# Refining a nanobody against a conserved Sulfolobus protein

The target is a conserved protein from *Sulfolobus acidocaldarius*.

Target sequence: MSELLKPGERERNEIIAYIQVLLDYLNDFISKHRSELIKLGVMSRLLKNISFISMHKYSPEIYMGEYWDEIVSVMNTLKKDPQLEKEIVEMNDILEKISELRKSFLQ

Starting nanobody (numbered sequentially along the chain): QVKLEESGGGLVQAGGSLRLSCAASGSISSLLLRGWFRQAPGKEREFVADILLDLGITYYADSVKGRFTIYRDNYKNTVYLQMNSLKPEDTAVYYCNALDDDDDREYWGQGTQVTVSS

Modelled complex:
């Protein structure tokens, strides 16, 4: 039997695709909400993780640990802000899909 | 620890162009984001443009998209704002800004006046 794909390779490719969608959304979100994100104390955390994930986008094994956990932590903080809640809800489906793929990918 | 110095402001006719510069010195290796804000008399300071230093990704206020361009010169630690098709409503004091990776610490320049005559 030949192996056309390695374990987790399908999940890797899907993570990369959804990560690009998330990064595009976050870049627009940051542009709209710069002052509020700084006020909430999360801007540098967002930018550091976005930069790292963007730099290593095609190697999700590098960032699906602590960098991903930090993104989720920031999103949970942002959910509590009424000014931002609607846009965070729009990202939830993307975040949940990546989280599901991460579980299968790391197995 | 970080010092920002703006230059390039001045008086220009509507439709004209100016380039602002922001030189950074000090402990600058941990800066993540450099940008520009502006404040017109009697108004709140408003965001104009940012650049994410590592990747060169840029962000713009809707009011300046297509007319203003932010870019960097990593060798001189300088960030520029090219302002084209200037309008009288662009008249403001322009401030450069930097965001450190340490607990959202911000640094601000002292500002440079841009005046666009009708």
């Amino acid at each position: 039997m030949s192996e056309l794909l390695k374990p987790g390779e399908r999940e890797r490719n899907e993570i990369i695709a959804y990560i690009q969608v998330l990064l595009d959304y976050l870049n627009d979100f940051i542009s709209k909400h710069r002052s509020e994100l700084i006020k909430l104390g999360v801007m540098s955390r967002l930018l550091k993780n976005i930069s790292f994930i963007s730099m290593h986008k095609y190697s999700p094994e590098i960032y699906m640990g602590e960098y991903w956990d930090e993104i989720v932590s920031v999103m949970n903080t942002l959910k509590k802000d009424p000014q931002l809640e609607k846009e965070i809800v729009e990202m939830n489906d993307i975040l949940e899909k990546i989280s599901e793929l991460r579980k299968s990918f790391l197995q | 620890q970080v010092k920002l110095e703006e230059s390039g402001g001045g008086l220009v006719q509507a439709g004209g162009s100016l380039r602002l510069s922001c030189a950074a010195s000090g402990s600058i290796s941990s800066l993540l984001l450099r940008g520009w804000f502006r404040q017109a008399p009697g108004k709140e300071r408003e965001f104009v443009a940012d650049i994410l230093l590592d990747l060169g990704i840029t962000y713009y206020a809707d009011s300046v998209k297509g007319r203003f361009t932010i870019y960097r010169d990593n060798y001189k630690n300088t960030v520029y704002l090219q302002m084209n098709s200037l309008k009288p409503e662009d008249t403001a004091v322009y401030y450069c800004n930097a965001l450190d990776d340490d607990d959202d610490r911000e640094y601000w320049g002292q500002g440079t006046q841009v005046t666009v005559s009708s």

The structures and binding effects described here, however plausible, are computed and not measured.

## Candidate 1

The starting nanobody, our initial baseline, receives three CDR3 swaps: serine in place of Leu99, glutamine in place of Asp100 and glycine in place of Asp104. Leu99 rests against target Ile38 and Met43, while Asp100 grazes target Ser44. Asp104 lies against target Gly41, Met43 and Ser44, and hydrogen-bonds to Ser44 and the backbone of residues 42–44.

Predicted binding is sharply reduced, with no reliable pose. Removing both a nonpolar contact and a hydrogen-bond network is a likely cause.

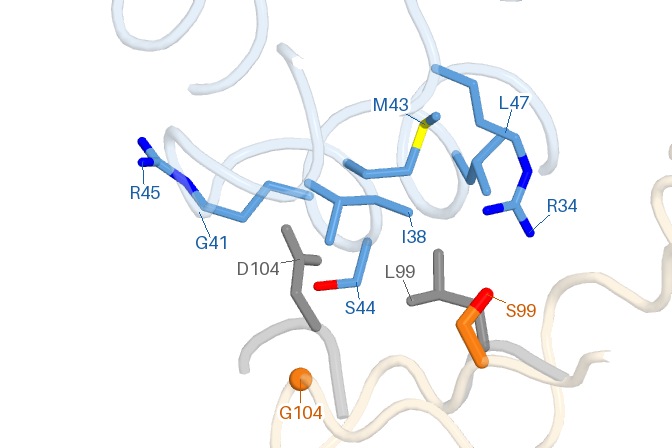
Gly104 and Ser99 are overlaid on the baseline pose near target Ile38, Met43 and Ser44, with old side chains gray, new ones orange and target residues blue. In every panel, a dashed line is a polar contact in that particular model; only those that persist from model to model count as bonds in the text.

## Candidate 2

Glycine goes in place of Asp54 in CDR2, and asparagine in place of both Asp101 and Asp104 in CDR3. Asp54 brushes target Ser51 and Met55, Asp101 meets target Lys48, and Asp104 holds its backbone hydrogen bonds.

The calculation strongly disfavors this candidate and leaves its placement uncertain. Asparagine resembles aspartate in shape, so the lost charge may matter.

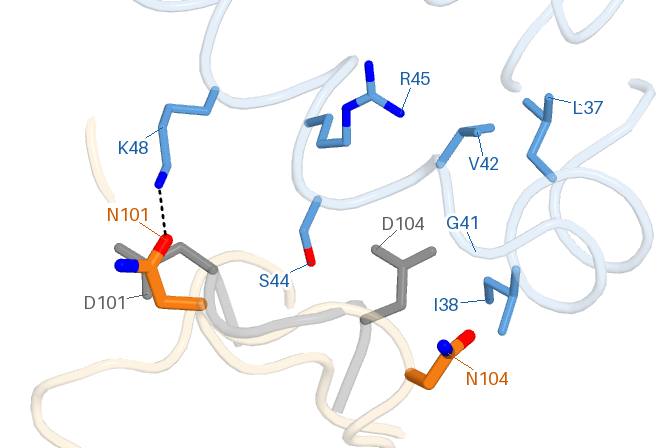
Asn104 and Asn101 appear with target Val42, Ser44 and Lys48.

## Candidate 3

This candidate has arginine in place of Leu32 and glutamine in place of Asp100. Leu32, in CDR1, nestles against target Ser44, Leu47 and Lys48; Asp100 only skims Ser44.

Computed binding goes down steeply, and no dependable complex emerges. A long, charged side chain may suit leucine's partly nonpolar site poorly.

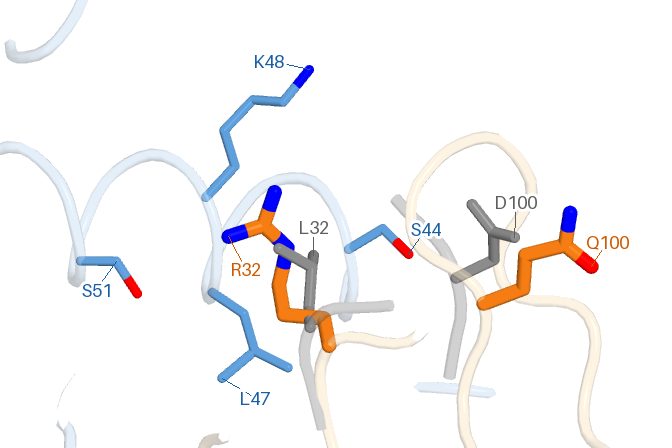
Arg32 and Gln100 are shown with target Ser44, Leu47 and Lys48.

## Candidate 4

Aspartate is tried in place of Leu32, with asparagine in place of Asp54. The leucine covers target Ser44, Leu47 and Lys48, and Asp54 lightly touches target Ser51 and Met55.

The pair is predicted to weaken binding, though less severely, and the pose is uncertain. Any attraction to target Lys48 apparently cannot offset the loss of leucine's nonpolar surface.

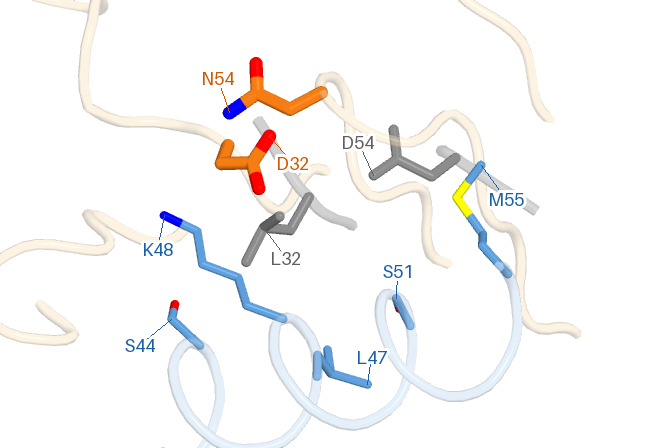
Asp32 and Asn54 appear with target Leu47, Lys48 and Ser51.

## Candidate 5

CDR2 takes phenylalanine in place of Leu52, which contacts target Leu47, and threonine in place of Ile57, which grazes target Asn27.

Predicted binding is improved, and this becomes the baseline. Phe52 reaches both Leu47 and Ser51 of the target, while Thr57 still only brushes Asn27. The binder's Asp54 gains a hydrogen bond to Ser51, although Asp104 no longer presses against target Ser44. The ring's broader coverage of the helix plausibly helps, but neither swap is tested alone.

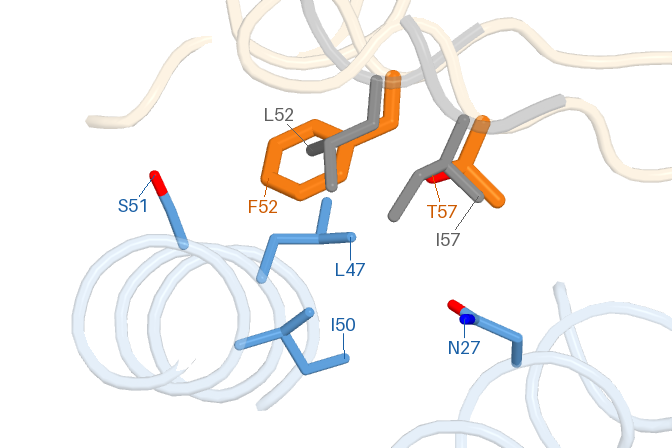
Phe52 and Thr57 are shown with target Asn27, Leu47 and Ser51.

## Candidate 6

Next come threonine in place of Ile28 and glutamate in place of Asp54. Ile28, in CDR1, has no lasting target contact; Asp54 now lies against target Ser51 and hydrogen-bonds to it.

Computed binding goes up, and both swaps join the baseline. Glu54 keeps the hydrogen bond without the close packing, and Thr28 makes no steady contact. These contacts do not explain the gain.

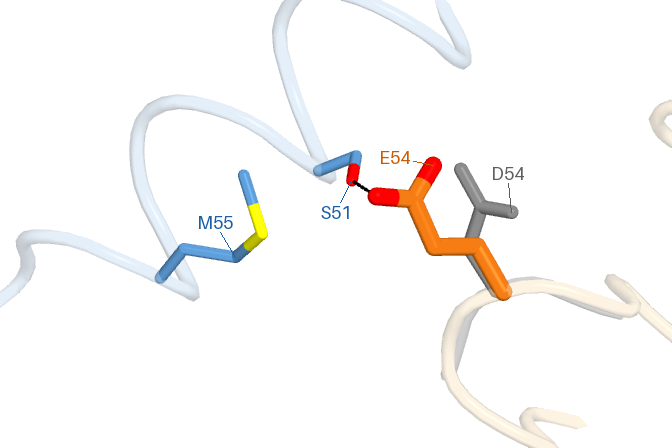
Glu54, in place of aspartate, appears with target Ser51 and Met55.

## Candidate 7

Phenylalanine goes in place of Leu55 in CDR2, and tyrosine in place of Asp101. Leu55 skims target Ile50, Ser51 and Ser54, while Asp101 meets target Lys48.

The modelled interface deteriorates badly, leaving no trustworthy pose. The rings may be too bulky, and an acid near the lysine is also lost.

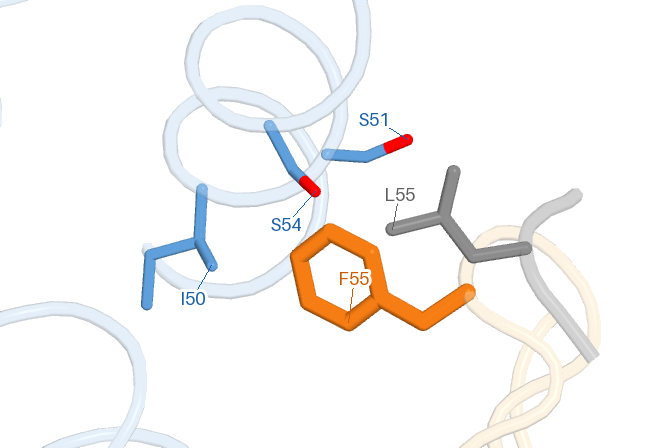
Phe55 is shown with target Ile50, Ser51 and Ser54.

## Candidate 8

This candidate has isoleucine in place of Leu31 in CDR1, plus serine in place of Asn97 and glutamine in place of Glu106 in CDR3. Leu31 has no steady partner, Asn97 now only grazes target Arg34, and Glu106 leans on target Ile38.

The calculation favors the trio, which enters the baseline. Ile31 and Ser97 make no lasting contacts, and Gln106 merely brushes Arg34 and Ile38. The binder's Leu33, however, gains contact with target Met43. The benefit may be indirect, through better seating of the loops.

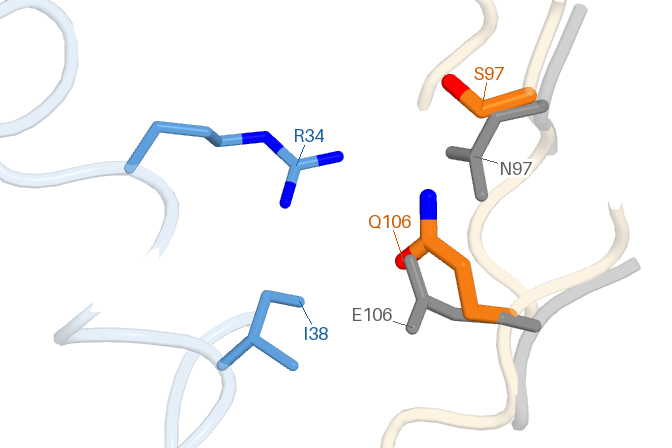
Gln106 and Ser97 appear with target Arg34 and Ile38.

## Candidate 9

Arginine in place of Leu32 is paired with leucine in place of Tyr59. Leu32 touches target Ser44 and Leu47. Tyr59, in CDR2, spans target Asn27, Ile30 and Ser31 and hydrogen-bonds to Asn27.

Predicted binding is greatly reduced, with no settled pose. Leucine cannot supply tyrosine's hydrogen bond, although Arg32 could equally be responsible.

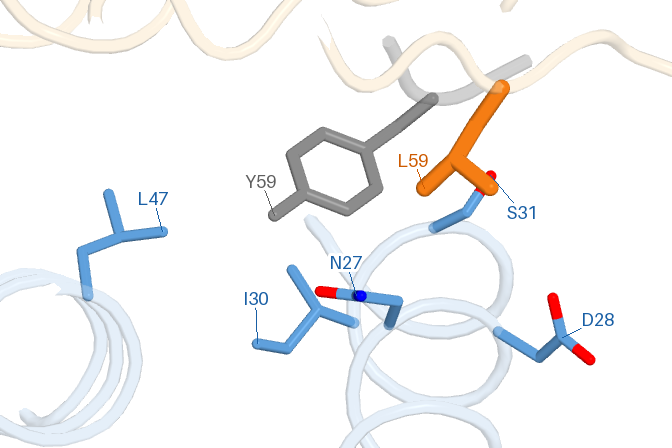
Leu59 is shown with target Asn27, Ile30 and Ser31.

## Candidate 10

The swaps are valine in place of Asp50, tyrosine in place of Phe52 and threonine in place of Asp104. Asp50, in CDR2, forms a salt bridge with target Arg34; Phe52 covers target Leu47 and Ser51; Asp104 binds the target backbone.

Computed binding goes far down, and the complex is poorly defined. Removing two well-paired carboxylates probably costs much.

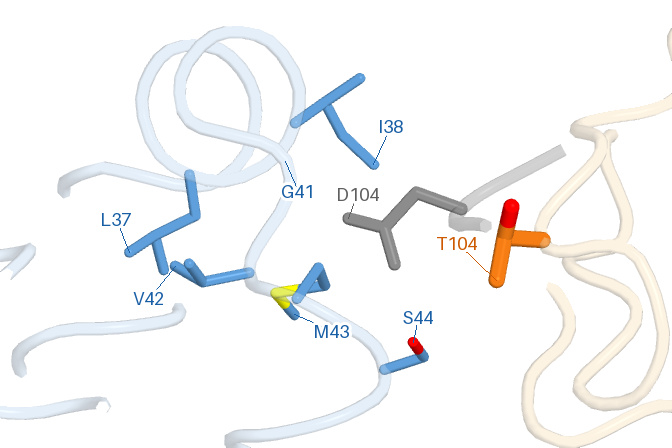
Thr104 is overlaid on the baseline pose near target residues 41–44.

## Candidate 11

Glycine goes in place of Asp101, which now only skims target Ser44 and Lys48, and alanine in place of Asp104, with its hydrogen bonds to target residues 42–44.

The pair is predicted to weaken binding greatly. Gly101's backbone hydrogen-bonds to Ser44 and Lys48, but Ala104 merely grazes Ser44. Elsewhere, binder Leu32 and Phe37 gain contacts with target Lys48 and Ile38 respectively, while binder Leu55 loses target Ser51.

The gains apparently cannot replace Asp104's network. Target Val42 begins a helix, where exposed backbone NH groups and a partial positive charge suit a capping carboxylate.

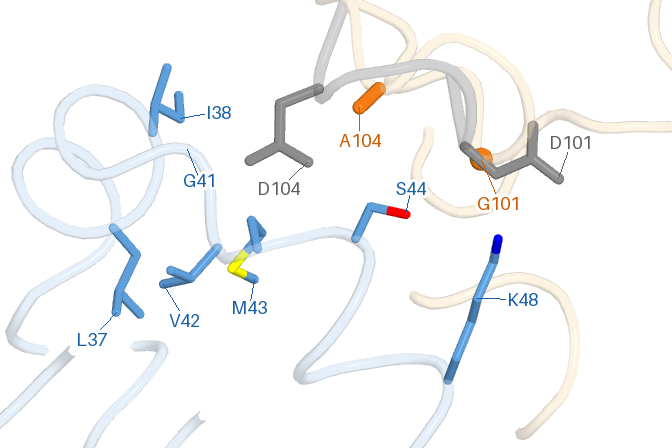
Ala104 and Gly101 appear with target Val42, Met43, Ser44 and Lys48.

## Candidate 12

Here glycine stands in place of Tyr59, the partner of target Asn27, Ile30 and Ser31, and threonine in place of the helix-capping Asp104.

The calculation strongly disfavors the result and finds no convincing pose. Glycine removes the ring, and threonine's neutral hydroxyl probably cannot match a carboxylate.

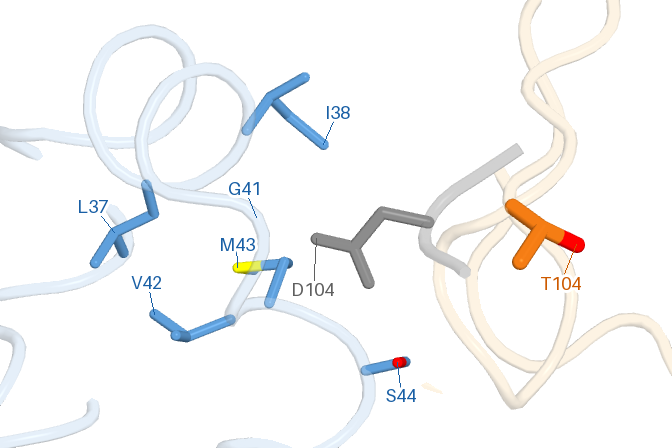
Thr104 is laid onto the baseline pose beside target Val42, Met43 and Ser44.

## Candidate 13

Tyrosine goes in place of Phe52, which covers target Leu47 and Ser51. Glutamate returns in place of Gln106, which brushes target Arg34 and Ile38.

Predicted binding is sharply reduced. Yet Tyr52 keeps the ring's contacts and adds hydrogen bonds to Ser51 and the Leu47 backbone, while Glu106 forms a salt bridge with Arg34 and rests on Ile38. The contacts do not explain the loss; stripping water from these polar groups may cost more than their bonds repay.

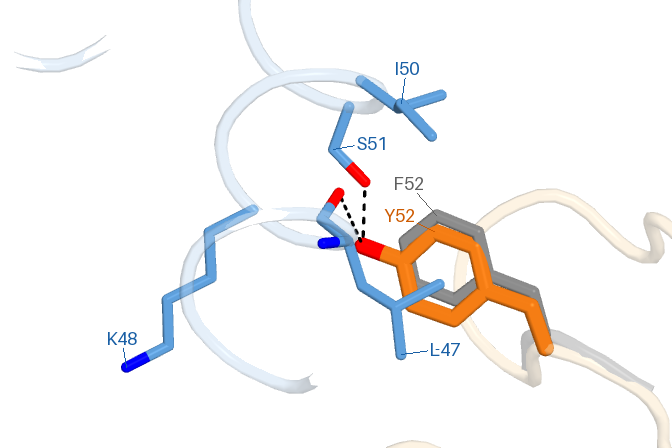
Tyr52 is shown with target Leu47 and Ser51.

## Candidate 14

This candidate has arginine in place of Leu32, phenylalanine in place of Leu33 and serine in place of Asp50. The CDR1 leucines together cover target Met43, Ser44 and Leu47, and Asp50 pairs with target Arg34.

The modelled interface deteriorates severely, and the pose is unreliable. Disturbed nonpolar packing and the missing salt bridge may both contribute.

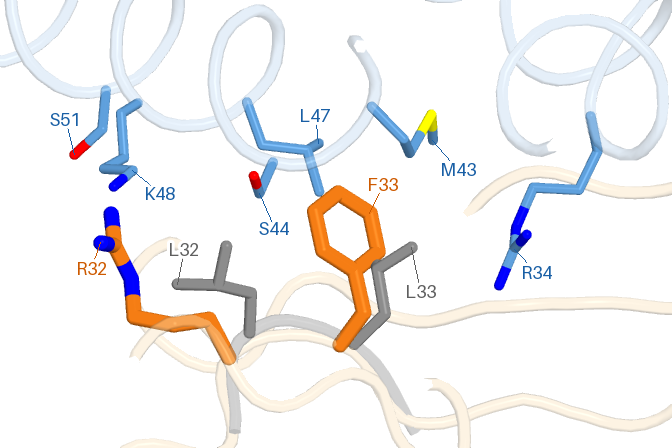
Phe33 and Arg32 are overlaid on the baseline pose near target Met43, Ser44 and Leu47.

## Candidate 15

Threonine is tried in place of Tyr59, which hydrogen-bonds to target Asn27, and glutamate in place of Asp104, which caps the target helix.

Computed binding goes down heavily, without a dependable pose. Glutamate keeps the charge but may overreach the cap, while threonine is probably too short to replace tyrosine.

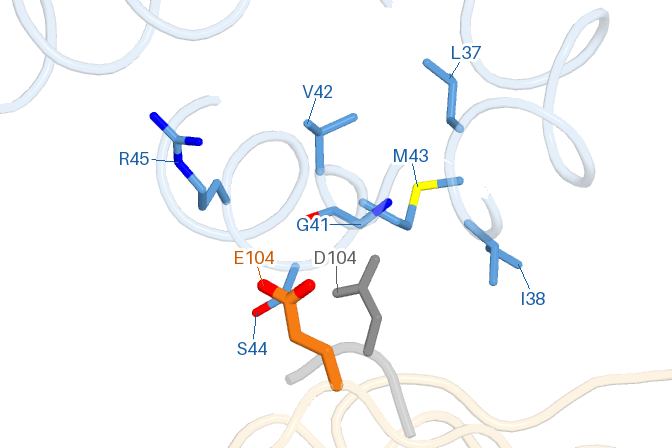
Glu104 appears with target Gly41, Val42, Met43 and Ser44.

## Candidate 16

Tryptophan goes in place of both Leu55, now resting on target Ser51, and Asp104, bound to target residues 42–44.

The calculation strongly disfavors this candidate and cannot place it securely. The large rings may crowd both sites, and tryptophan cannot accept the capping hydrogen bonds.

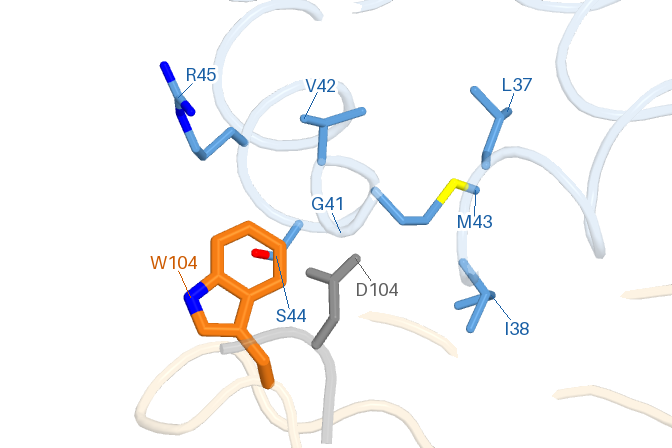
Trp104 is overlaid on the baseline pose near target Ile38, Gly41 and Ser44.

## Candidate 17

Methionine stands in place of Leu32, and isoleucine in place of both Leu33 and Leu99. Together, these leucines cover target Ile38, Met43, Ser44 and Leu47.

Though conservative, the swaps are predicted to weaken binding greatly, and the pose is uncertain. This patch seems to require a particular shape as well as hydrophobicity.

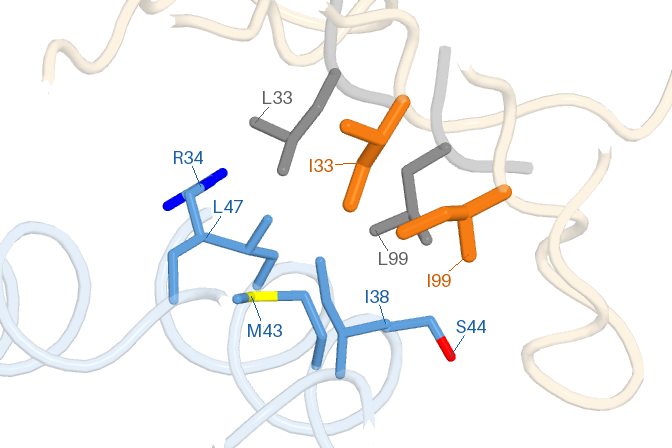
Ile33 and Ile99 appear with target Ile38, Met43 and Leu47.

## Candidate 18

CDR2 receives histidine in place of Leu55, which contacts target Ser51, and leucine in place of Thr57, which grazes target Asn27.

Predicted binding is much reduced, with no clear pose. Histidine, like the other rings tried at 55, may fit poorly, though Leu57 could share the blame.

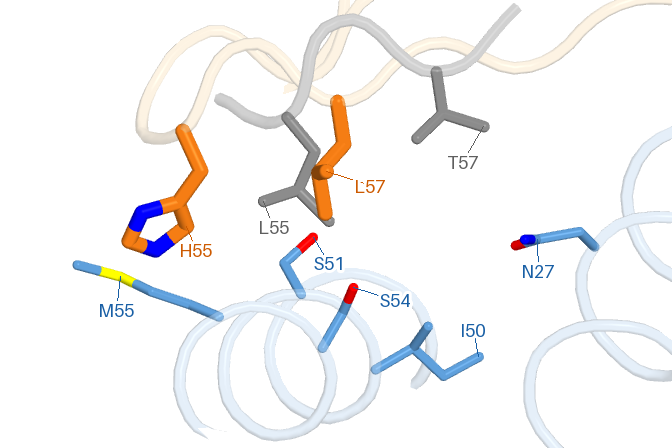
His55 and Leu57 are shown with target Asn27, Ser51 and Ser54.

## Candidate 19

Leucine goes in place of Tyr59 and valine in place of Asp104, which hydrogen-bond to target Asn27 and target residues 42–44 respectively.

Computed binding goes down sharply, and the placement is doubtful. Neither new side chain can hydrogen-bond, which probably loosens both sites.

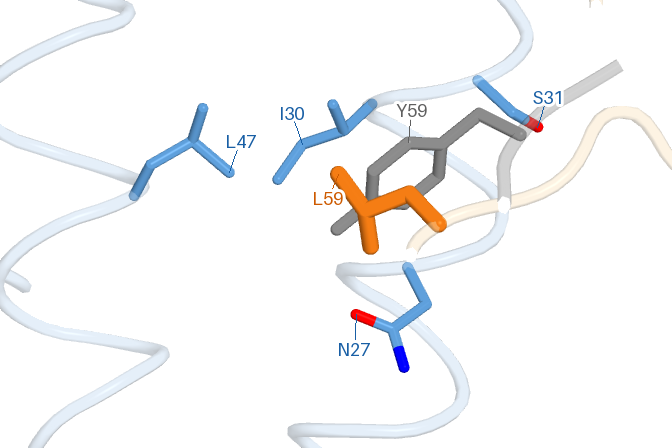
Leu59 appears with target Asn27, Ile30 and Ser31.

## What the target wants

Candidate 8 is the best design overall, with a confidently modelled interface and predicted binding greatly improved over the start. It carries Thr28, Ile31, Phe52, Glu54, Thr57, Ser97 and Gln106.

Its sequence is: QVKLEESGGGLVQAGGSLRLSCAASGSTSSILLRGWFRQAPGKEREFVADIFLELGTTYYADSVKGRFTIYRDNYKNTVYLQMNSLKPEDTAVYYCSALDDDDDRQYWGQGTQVTVSS

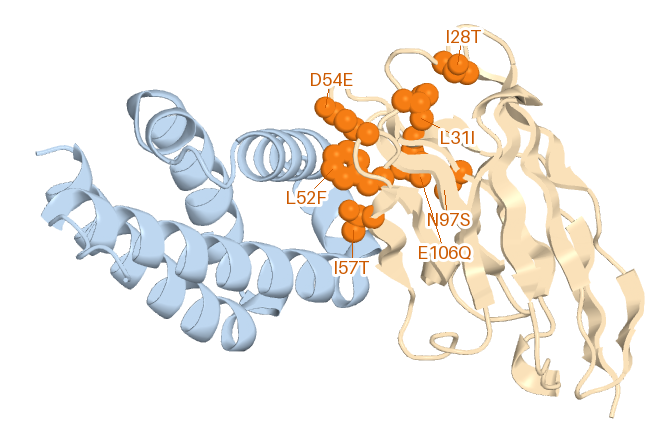
The final complex shows the target pale blue, the binder pale orange and the changed side chains as orange spheres.

Because the swaps come in groups, the role of each position is an inference. The predictions favor aspartate at binder position 104 to cap the target helix at residues 42–44, aspartate at 50 to pair with target Arg34, and tyrosine at 59 to reach target Asn27, Ile30 and Ser31. Framework Phe37 and Phe47 also lie against Arg34.

They favor leucines at binder positions 32, 33 and 99 over the target's Ile38, Met43 and Leu47. Around target Leu47 and Ser51, they favor phenylalanine at binder position 52, with leucine at 55 and hydrogen-bonding glutamate at 54.

The calculations argue against replacing the binder's Asp104 or Tyr59, putting charge at 32 or rings at 55, and reshaping the leucine cluster. They also caution against adding polar bonds for their own sake, as with Tyr52 and Glu106 together.